# Learning what a nanobody needs to bind a response regulatory domain-containing protein from Ponticaulis

Target, a response regulatory domain-containing protein from Ponticaulis: MTGPFSGHALLVEDNTIIALDVADMLESMGAAQVHVANNCDEAMDILNNHPIAYAVVDVMLDGQTCEPVALSLSQQAIPFIYASGMNELQASLPEAPNVTKPYSPDALLSALENSIRRGWDLKPA

Starting nanobody, numbered sequentially along the chain: QVQLQESGGGLVQPGGSLRLSCAASGSISSILLIGWYRQPPGKQREWVATITKTGVLFYADSVKGRFAISRDNAKNTVYLQMNDLKPEDTAVYYCNAVEYYGNSWGQGTQVTVSS

Structure prediction before any mutation:
């Protein structure tokens, strides 16, 4: 079953309860598979080995910023959003919609639809 | 819990128009998306169009420019205006509501495009 939120989703989230809740919502919205990464290395591995259509990324994992995932998503023009705590986004990160924790399903949806509706902010090579 | 009721299906000639309705009732405040899907004879159910809670619209390529999804919040009803109908649009049309946790489906309404 296809739709605007179809395909493989990447979810980068180290809190297991949050990850389950968000994955359930993405599946309900039409994701064919939700790939959950609990750390940056896992996220990069998933991104390199699966055809990711969009992503939800908590960039602050165990006190470290997962900048490589955000850069890779941006360079590949894959729609994504940040899911962040207060004051966690650095100026060096690629521009993308942000939802601040704790966030509601409405806020998550709004950020995702904004990301998917944006065209290529980065042009093709 | 959300209940959905489709209506507006029928028999129409190629090039004709129909408007489908999807009336929502129950705990509708939890709805994030409402979408139209269709199941052609002998085929899998396929996505047609979606309207988000904030009013953002998405369409399958096969219906862009011919179909329009809209919402009347006073009636808690989503519409699918189908113009320039073709025989390949023949299907049972379902509405679907994506909620905070889970989905609800309507019973479906038959659209037949035939000369």
């Amino acid at each position: 079953m296809t739709g605007p939120f179809s395909g493989h989703a990447l979810l980068v989230e180290d809190n297991t309860i949050i990850a389950l809740d968000v994955a359930d919502m993405l599946e309900s919205m039409g994701a064919a598979q939700v790939h959950v990464a609990n750390n940056c290395d896992e996220a990069m591995d998933i991104l390199n080995n699966h055809p990711i259509a969009y992503a939800v990324v908590d960039v602050m994992l165990d006190g470290q910023t997962c900048e490589p995932v955000a850069l890779s998503l941006s360079q590949q023009a894959i729609p994504f959003i940040y899911a962040s705590g207060m004051n966690e986004l650095q100026a060096s990160l690629p521009e993308a919609p942000n939802v601040t924790k704790p966030y509601s399903p409405d806020a998550l949806l709004s950020a995702l639809e904004n990301s998917i509706r944006r065209g290529w902010d980065l042009k093709p090579a | 819990q959300v209940q959905l009721q489709e209506s507006g299906g029928g028999l129409v000639q190629p090039g004709g128009s129909l408007r489908l309705s999807c009336a929502a009732s129950g705990s509708i405040s939890s709805i994030l998306l409402i979408g139209w899907y269709r199941q052609p004879p002998g085929k899998q159910r396929e996505w047609v169009a979606t309207i988000t809670k904030t009013g953002v619209l998405f369409y399958a390529d096969s219906v862009k420019g011919r179909f329009a999804i809209s919402r009347d919040n006073a009636k808690n009803t989503v519409y699918l205006q189908m113009n320039d109908l073709k025989p390949e649009d023949t299907a049972v049309y379902y509405c679907n509501a994506v909620e905070y946790y889970g989905n609800s489906w309507g019973q479906g309404t038959q659209v037949t495009v035939s000369s």

All the structures and binding outcomes below are computed from models of the two proteins together; none has been measured.

## K53T

Q: Lys53 sits in CDR2 of the binder. What happens when this long, positively charged side chain becomes a short, neutral threonine?

A: The variant is predicted to bind far more weakly than the incumbent, meaning the best design so far, which here is the starting nanobody. The incumbent stays. Its Lys53 packs against the target's Asp106 and forms a salt bridge with it. With Thr53, the model finds no placement of the binder it can trust. A likely reason is charge: threonine cannot pair with an acidic residue as lysine does.

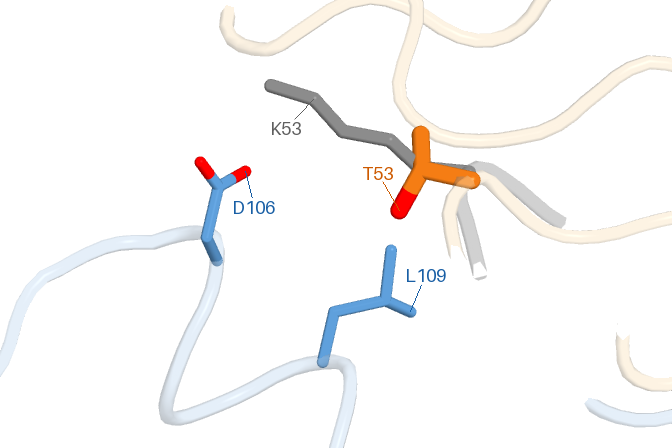
Close-up of K53T, with the old side chain in gray, the new one in orange, and the target's Asp106 and Leu109 in blue. Throughout, dashed lines are the polar contacts of just the one model drawn; only those that persist from model to model count as bonds in the text.

## T52A with N103R

Q: This step makes two substitutions at once. Thr52 in CDR2 loses its hydroxyl by becoming alanine, and Asn103 in CDR3 becomes a long, charged arginine. How does the pair fare?

A: Predicted affinity decreases sharply, and the incumbent is kept. There, Thr52 hydrogen-bonds to and packs against the target's Glu113, while the Asn103 side chain hydrogen-bonds to the backbone of the target's Ser28. Neither contact can be read in the variant, whose modelled pose is unreliable. Alanine cannot make a side-chain hydrogen bond, and arginine is much bulkier than asparagine, so either change might contribute. The step cannot separate them.

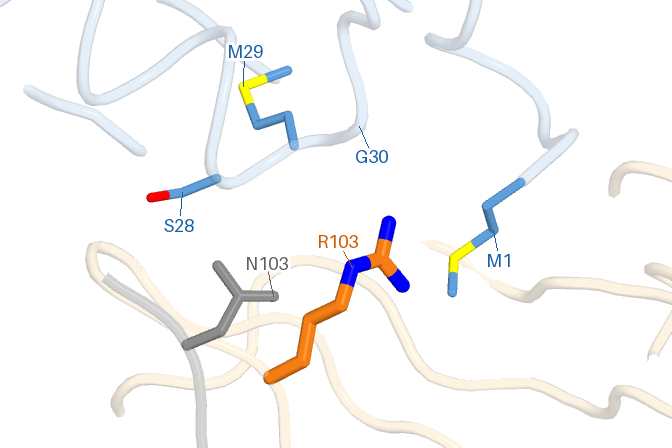
Close-up of N103R beside the target's Met1, Ser28, Met29 and Gly30.

## L32N

Q: Leu32 lies in CDR1. What if this greasy side chain is replaced by asparagine, which is similar in size but polar?

A: The result is a large predicted loss, so the incumbent does not change. Its Leu32 packs against four target residues: Met25, Pro105, Asp106 and Leu109. The model gives no dependable pose with Asn32. Most of that surface is hydrophobic, and a polar amide is probably a poor match for it.

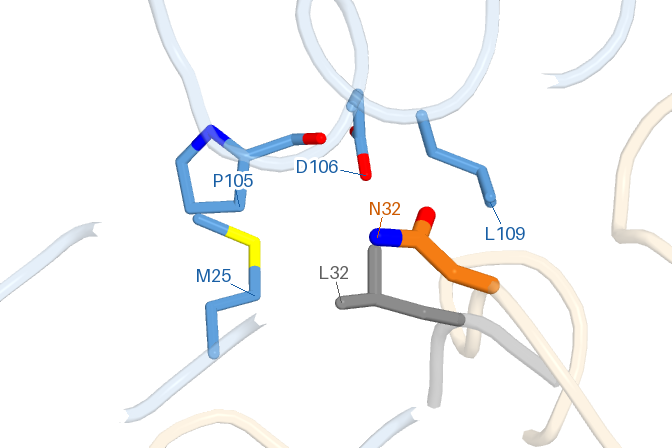
Close-up of L32N, laid onto the earlier design's pose, with the target's Met25, Pro105, Asp106 and Leu109.

## V56T with Y100M

Q: Two substitutions arrive together again. In CDR2, Val56 becomes threonine, similar in size but more polar. In CDR3, the aromatic Tyr100 becomes the flexible, hydrophobic methionine. Does the pair help or hurt?

A: It is expected to be a much stronger binder, and it becomes the incumbent. Tyr100 packed on the target's Pro105 and Asp106 and hydrogen-bonded to Asp106. Met100 instead packs on Asp21, Met25 and Pro105, and its backbone hydrogen-bonds to Ser28. Neighboring Tyr101 gains a hydrogen bond to Asp21 and packing on Asp24. Position 56 keeps its packing on Arg117 but loses that on Glu113. Methionine may suit the hydrophobic Met25 and Pro105 better, though the two substitutions are not tested apart.

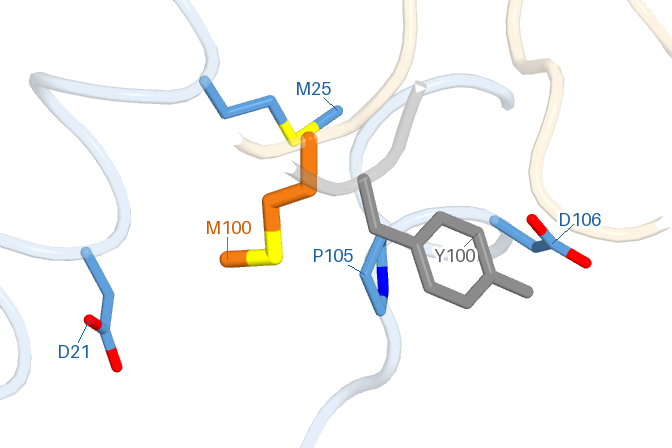
Close-up of Y100M with the target's Asp21, Met25, Pro105 and Asp106.

## L32Y with F58R

Q: Here Leu32 in CDR1 becomes the larger, aromatic tyrosine, and Phe58 in CDR2 becomes a charged arginine. Where does that leave the binder?

A: It is predicted to bind far more weakly, and the previous step's design remains the incumbent. In that design Leu32 packs on the target's Met25, Pro105 and Leu109, and Phe58 packs on Pro4 and Trp120. No trustworthy pose emerges for the double variant. Placing a charge where an aromatic ring met hydrophobic residues is a plausible cause, but the extra bulk at position 32 could matter just as much.

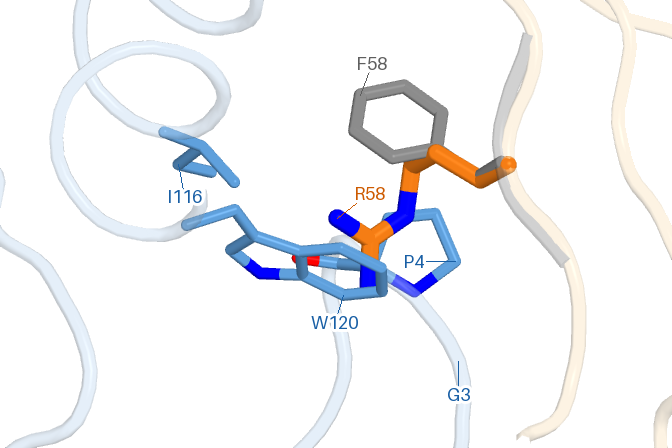
Close-up of F58R, laid onto the earlier design's pose, with the target's Gly3, Pro4, Ile116 and Trp120.

## F58M

Q: Now Phe58 in CDR2 changes alone, to methionine. The side chain stays hydrophobic but is no longer aromatic. Is that enough?

A: No: predicted affinity decreases greatly, and the incumbent holds its place. Yet Met58 still packs on the target's Pro4 and Trp120, just as Phe58 does. The one recorded loss is nearby, where the binder's Trp47 no longer packs on Trp120. Losing the aromatic ring may be what matters, but these contacts alone do not account for so large a drop.

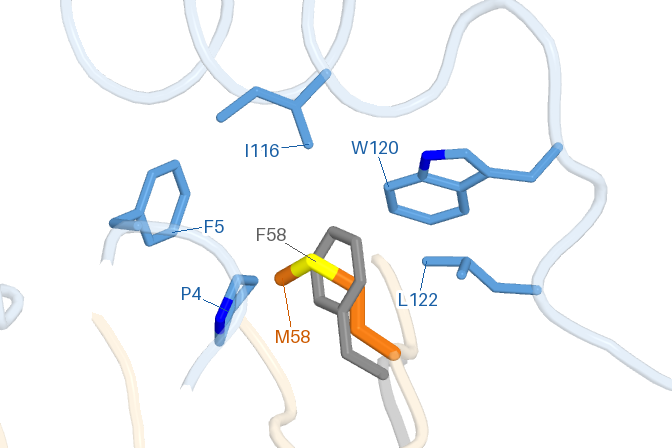
Close-up of F58M with the target's Pro4, Phe5, Ile116, Trp120 and Leu122.

## L32T

Q: Back in CDR1, what does Leu32 to threonine do, giving a side chain that is both smaller and more polar?

A: A large predicted loss follows, and the incumbent stays. Its Leu32 rests against the target's Met25, Pro105 and Leu109, whereas the threonine variant yields no convincing pose. Threonine offers less hydrophobic surface, which probably leaves this greasy patch poorly covered.

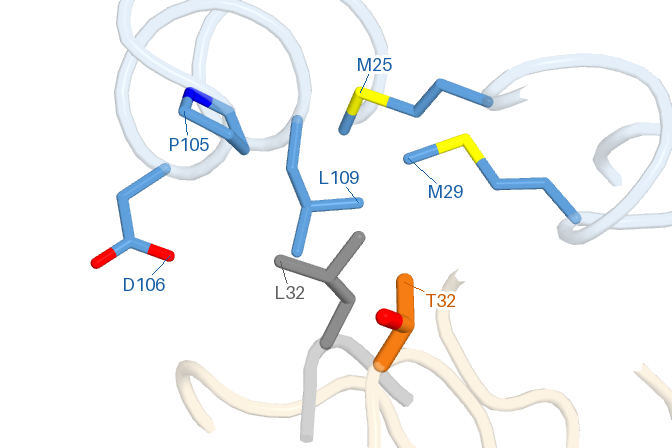
Close-up of L32T with the target's Met25, Met29, Pro105, Asp106 and Leu109.

## L32G

Q: Glycine has no side chain beyond a hydrogen. What becomes of the binder when it replaces Leu32 in CDR1?

A: The glycine variant is expected to be a much weaker binder, and the incumbent is retained. The leucine's packing on the target's Met25, Pro105 and Leu109 has no side chain left to provide it, and the modelled pose is again uncertain. The simplest inference is that the hydrophobic bulk at position 32 is needed.

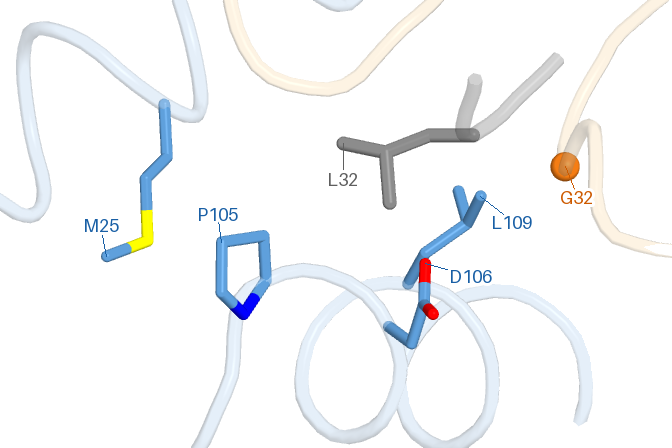
Close-up of L32G with the target's Met25, Pro105, Asp106 and Leu109.

## L32I

Q: Isoleucine has the same atoms as leucine but branches closer to the backbone. Can it stand in for Leu32 in CDR1?

A: Not according to the model, which predicts much weaker binding; the incumbent carries on. This time the contacts are readable. Ile32 packs only on the target's Leu109, giving up Met25 and Pro105, while the binder's Thr50 gains packing on Pro4. Since hydrophobicity is nearly unchanged, side-chain shape seems the likelier issue.

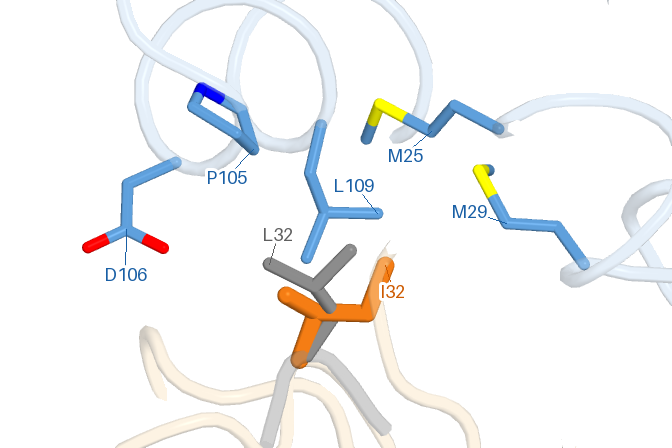
Close-up of L32I with the target's Met25, Met29, Pro105, Asp106 and Leu109.

## T54K

Q: Thr54 is in CDR2. What does a long, positively charged lysine do in its place?

A: Predicted affinity increases, by a clear but not dramatic margin, and the lysine variant becomes the incumbent. Thr54 hydrogen-bonded to the target's Glu113 and packed against it. Lys54 keeps the packing but now hydrogen-bonds to Ser110 and Asn114. Its greater length probably lets it reach these polar residues, and its positive charge should be welcome near the acidic Glu113.

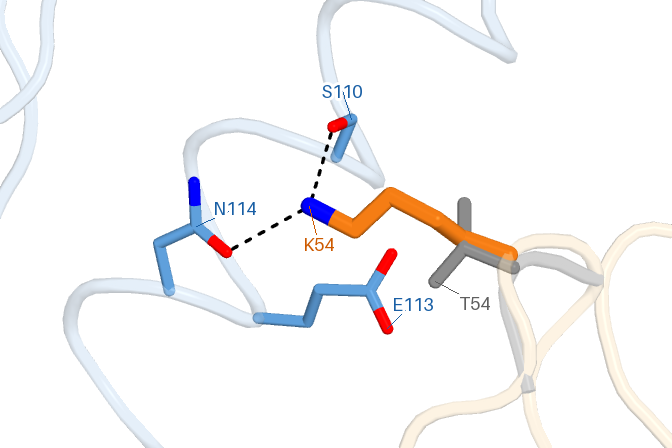
Close-up of T54K with the target's Ser110, Glu113 and Asn114.

## L32I with T56S

Q: Isoleucine returns at position 32 in CDR1, this time on the new incumbent and alongside a second substitution, Thr56 to the slightly smaller serine in CDR2. What is the outcome?

A: The pair is predicted to bind far more weakly, and the incumbent is unchanged. It has Leu32 packed on the target's Met25, Pro105 and Leu109, and Thr56 hydrogen-bonded to Glu113 and packed on Arg117. The model cannot place the variant reliably. L32I alone also gave a large predicted loss in the previous incumbent, so it may explain much of this one; the effect of T56S remains unknown.

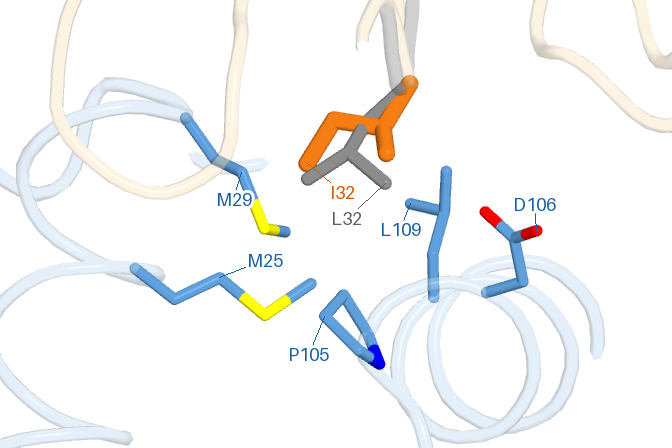
Close-up of L32I with the target's Met25, Met29, Pro105, Asp106 and Leu109.

## L33Y with K53L

Q: Leu33 in CDR1 becomes the larger tyrosine, while Lys53 in CDR2 becomes leucine, trading charge for a greasy side chain. How does this combination do?

A: It is expected to be a much weaker binder, so the incumbent stands. Leu33 packs on the target's Phe5 there, and Lys53 packs on and forms a salt bridge with Asp106. The variant has no pose worth reading. Leucine cannot form a salt bridge, which fits the earlier loss with K53T, but the share due to L33Y is not isolated.

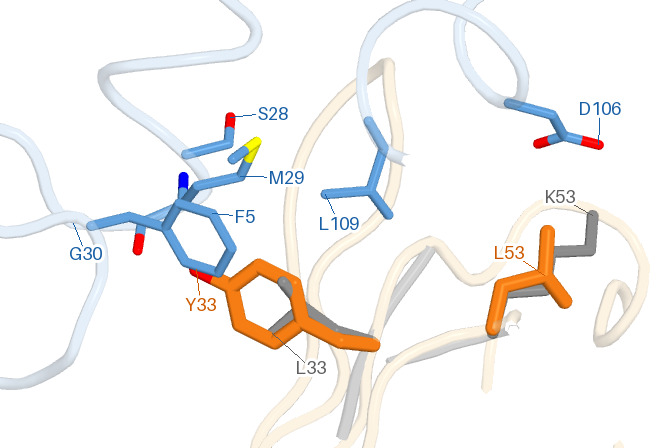
Close-up of L33Y and K53L, laid onto the earlier design's pose, with the target's Phe5, Ser28, Met29, Gly30, Asp106 and Leu109.

## T56Y

Q: What if Thr56 in CDR2 becomes tyrosine, which keeps a hydroxyl but adds a large aromatic ring?

A: The model forecasts a large predicted loss, and the incumbent is kept. Its Thr56 hydrogen-bonds to the target's Glu113 and packs on Arg117. With Tyr56, the binder's placement becomes unreliable. The hydroxyl is still present, so added size is the likelier problem.

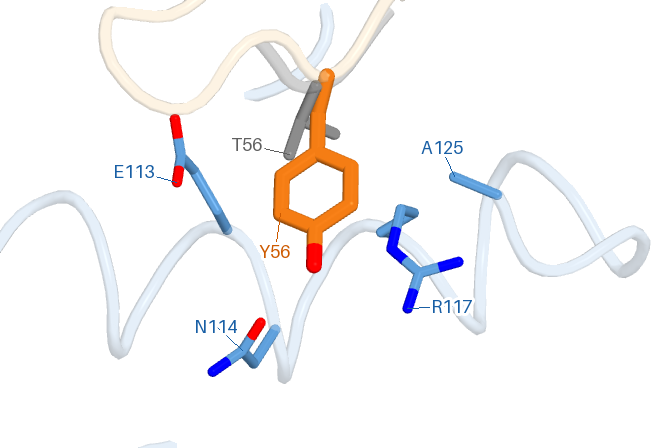
Close-up of T56Y with the target's Glu113, Asn114, Arg117 and Ala125.

## K54T with T56V

Q: Two CDR2 positions now go back to their starting residues: Lys54 to threonine and Thr56 to valine. What does the reversal do?

A: Predicted affinity decreases plainly, though less than in the steps with large losses, and the incumbent remains. Thr54 hydrogen-bonds to the target's Glu113 but lacks lysine's bonds to Ser110 and Asn114. Val56 packs on Glu113 and Arg117 without threonine's hydrogen bond to Glu113. The backbone hydrogen bond from the binder's Leu57 to Arg117 also disappears, even as Leu33 gains packing on Met29 and Leu109. Fewer polar contacts may explain the loss, which the two substitutions share.

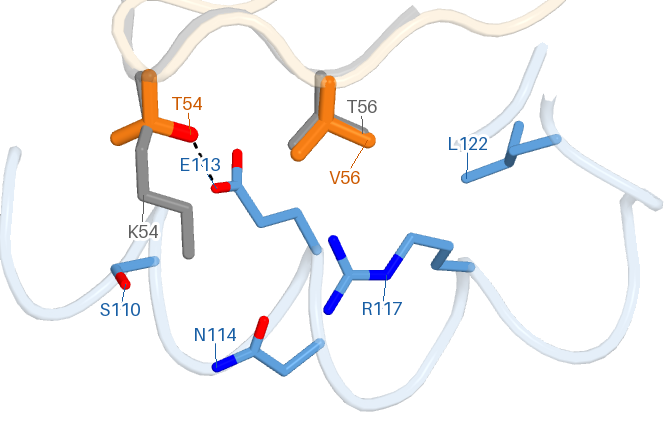
Close-up of K54T and T56V with the target's Ser110, Glu113, Asn114, Arg117 and Leu122.

## F58H

Q: Histidine is aromatic like phenylalanine, but smaller and polar. Can it replace Phe58 in CDR2?

A: It is predicted to bind far more weakly, leaving the incumbent in place. There, Phe58 packs on the target's Pro4, Ile116, Arg117 and Trp120; with His58, no credible pose is found. An aromatic ring alone appears insufficient, perhaps because this largely hydrophobic surroundings disfavors a polar one.

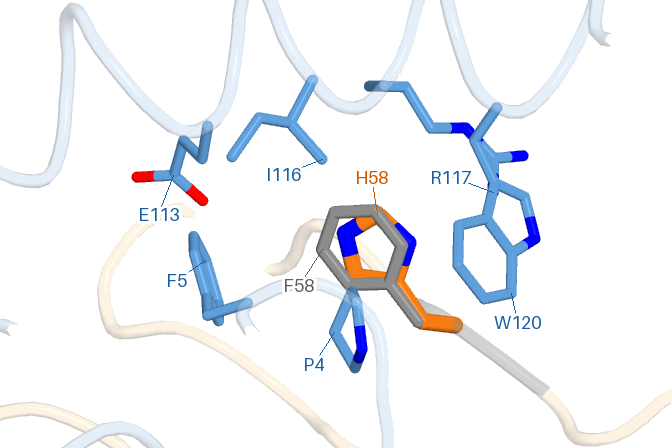
Close-up of F58H, laid onto the earlier design's pose, with the target's Pro4, Phe5, Glu113, Ile116, Arg117 and Trp120.

## V98S

Q: Val98 sits in CDR3. What follows when this hydrophobic side chain becomes the small, polar serine?

A: A clear predicted gain follows, and the serine variant becomes the incumbent. Val98 packed on the target's Ser28 and Met29. Ser98 still packs on Met29, and its side chain hydrogen-bonds to the backbone of Ser28. Two backbone hydrogen bonds to Ser28, from the binder's Met100 and Gly102, are lost, while Leu33, Thr50 and Thr52 gain packing on Met29, Pro4 and Phe5 respectively. Serine's ability to hydrogen-bond, which valine's side chain lacks, is a reasonable explanation.

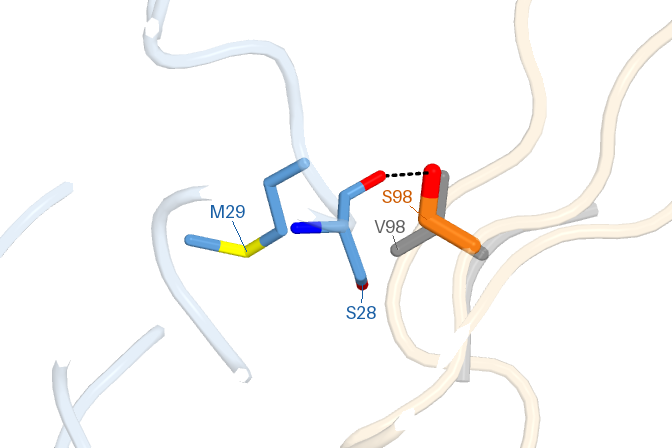
Close-up of V98S with the target's Ser28 and Met29.

## L57Y

Q: Leu57 is in CDR2. How does the binder respond when tyrosine, larger and aromatic, takes its place?

A: Tyr57 is expected to make a weaker binder, a plain loss rather than a large one, and the incumbent stays. The position's recorded contact is the same before and after: a hydrogen bond from the binder's backbone to the target's Arg117. The contacts therefore do not explain the result.

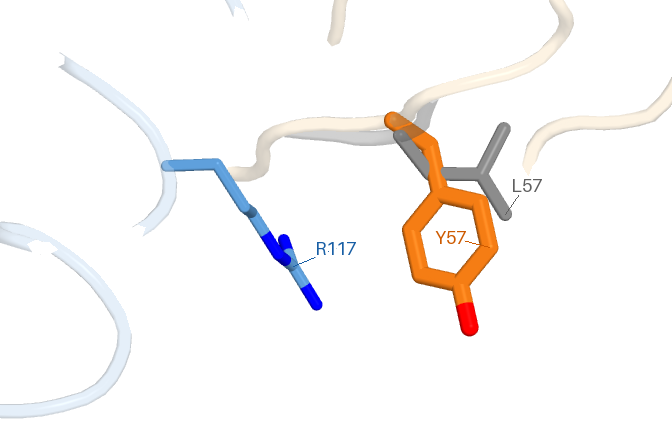
Close-up of L57Y with the target's Arg117.

## L57W

Q: Would tryptophan, bulkier still, do any better at position 57 in CDR2?

A: It too is predicted to bind more weakly than the incumbent, again by a plain margin, and is not carried forward. Trp57 keeps the backbone hydrogen bond to the target's Arg117 and adds packing on it, and the binder's Lys54 gains a salt bridge with Glu113. Against that, Leu32 loses its packing on Pro105 and Tyr101 its packing on Asp21. The added bulk may disturb these contacts elsewhere.

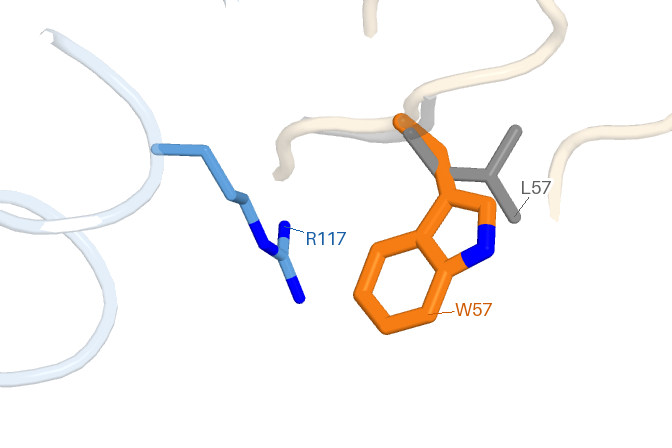
Close-up of L57W with the target's Arg117.

## The final design

The best design overall is the V98S variant. It carries four substitutions relative to the start, V56T, Y100M, T54K and V98S, and is predicted to bind far more tightly than the starting nanobody.

Final nanobody: QVQLQESGGGLVQPGGSLRLSCAASGSISSILLIGWYRQPPGKQREWVATITKKGTLFYADSVKGRFAISRDNAKNTVYLQMNDLKPEDTAVYYCNASEMYGNSWGQGTQVTVSS

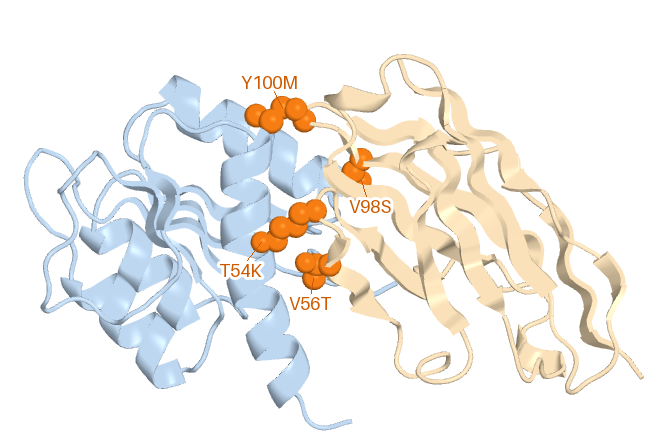
The whole final complex, with the target in pale blue, the binder in pale orange, and the side chains that differ from the start as orange spheres.

## What this target wants from a binder

The predictions favor a hydrophobic anchor at position 32, and specifically leucine, against the target's Met25, Pro105 and Leu109. Asparagine, threonine, glycine and isoleucine each bring a large predicted loss alone, so both greasiness and shape seem to count. Phenylalanine is similarly favored at position 58, near Pro4 and Trp120: methionine and histidine both fail to replace it in the model, and arginine does no better in a paired step.

Charge matters at the acidic spots. Lysine is favored at position 53, facing Asp106, and at position 54, beside Glu113, where it also reaches Ser110 and Asn114. At position 56, threonine is the best choice seen and tyrosine looks too large; the evidence on valine and serine comes only from paired steps.

In CDR3, serine is favored over valine at position 98, by Ser28. Methionine at position 100 looks promising against Met25 and Pro105, though its gain arrived together with V56T. Leucine at position 57 is best left alone, since larger aromatic residues are predicted to weaken binding. Thr52, Asn103 and Leu33 also touch the target, but they were changed only in pairs, so their individual importance remains open.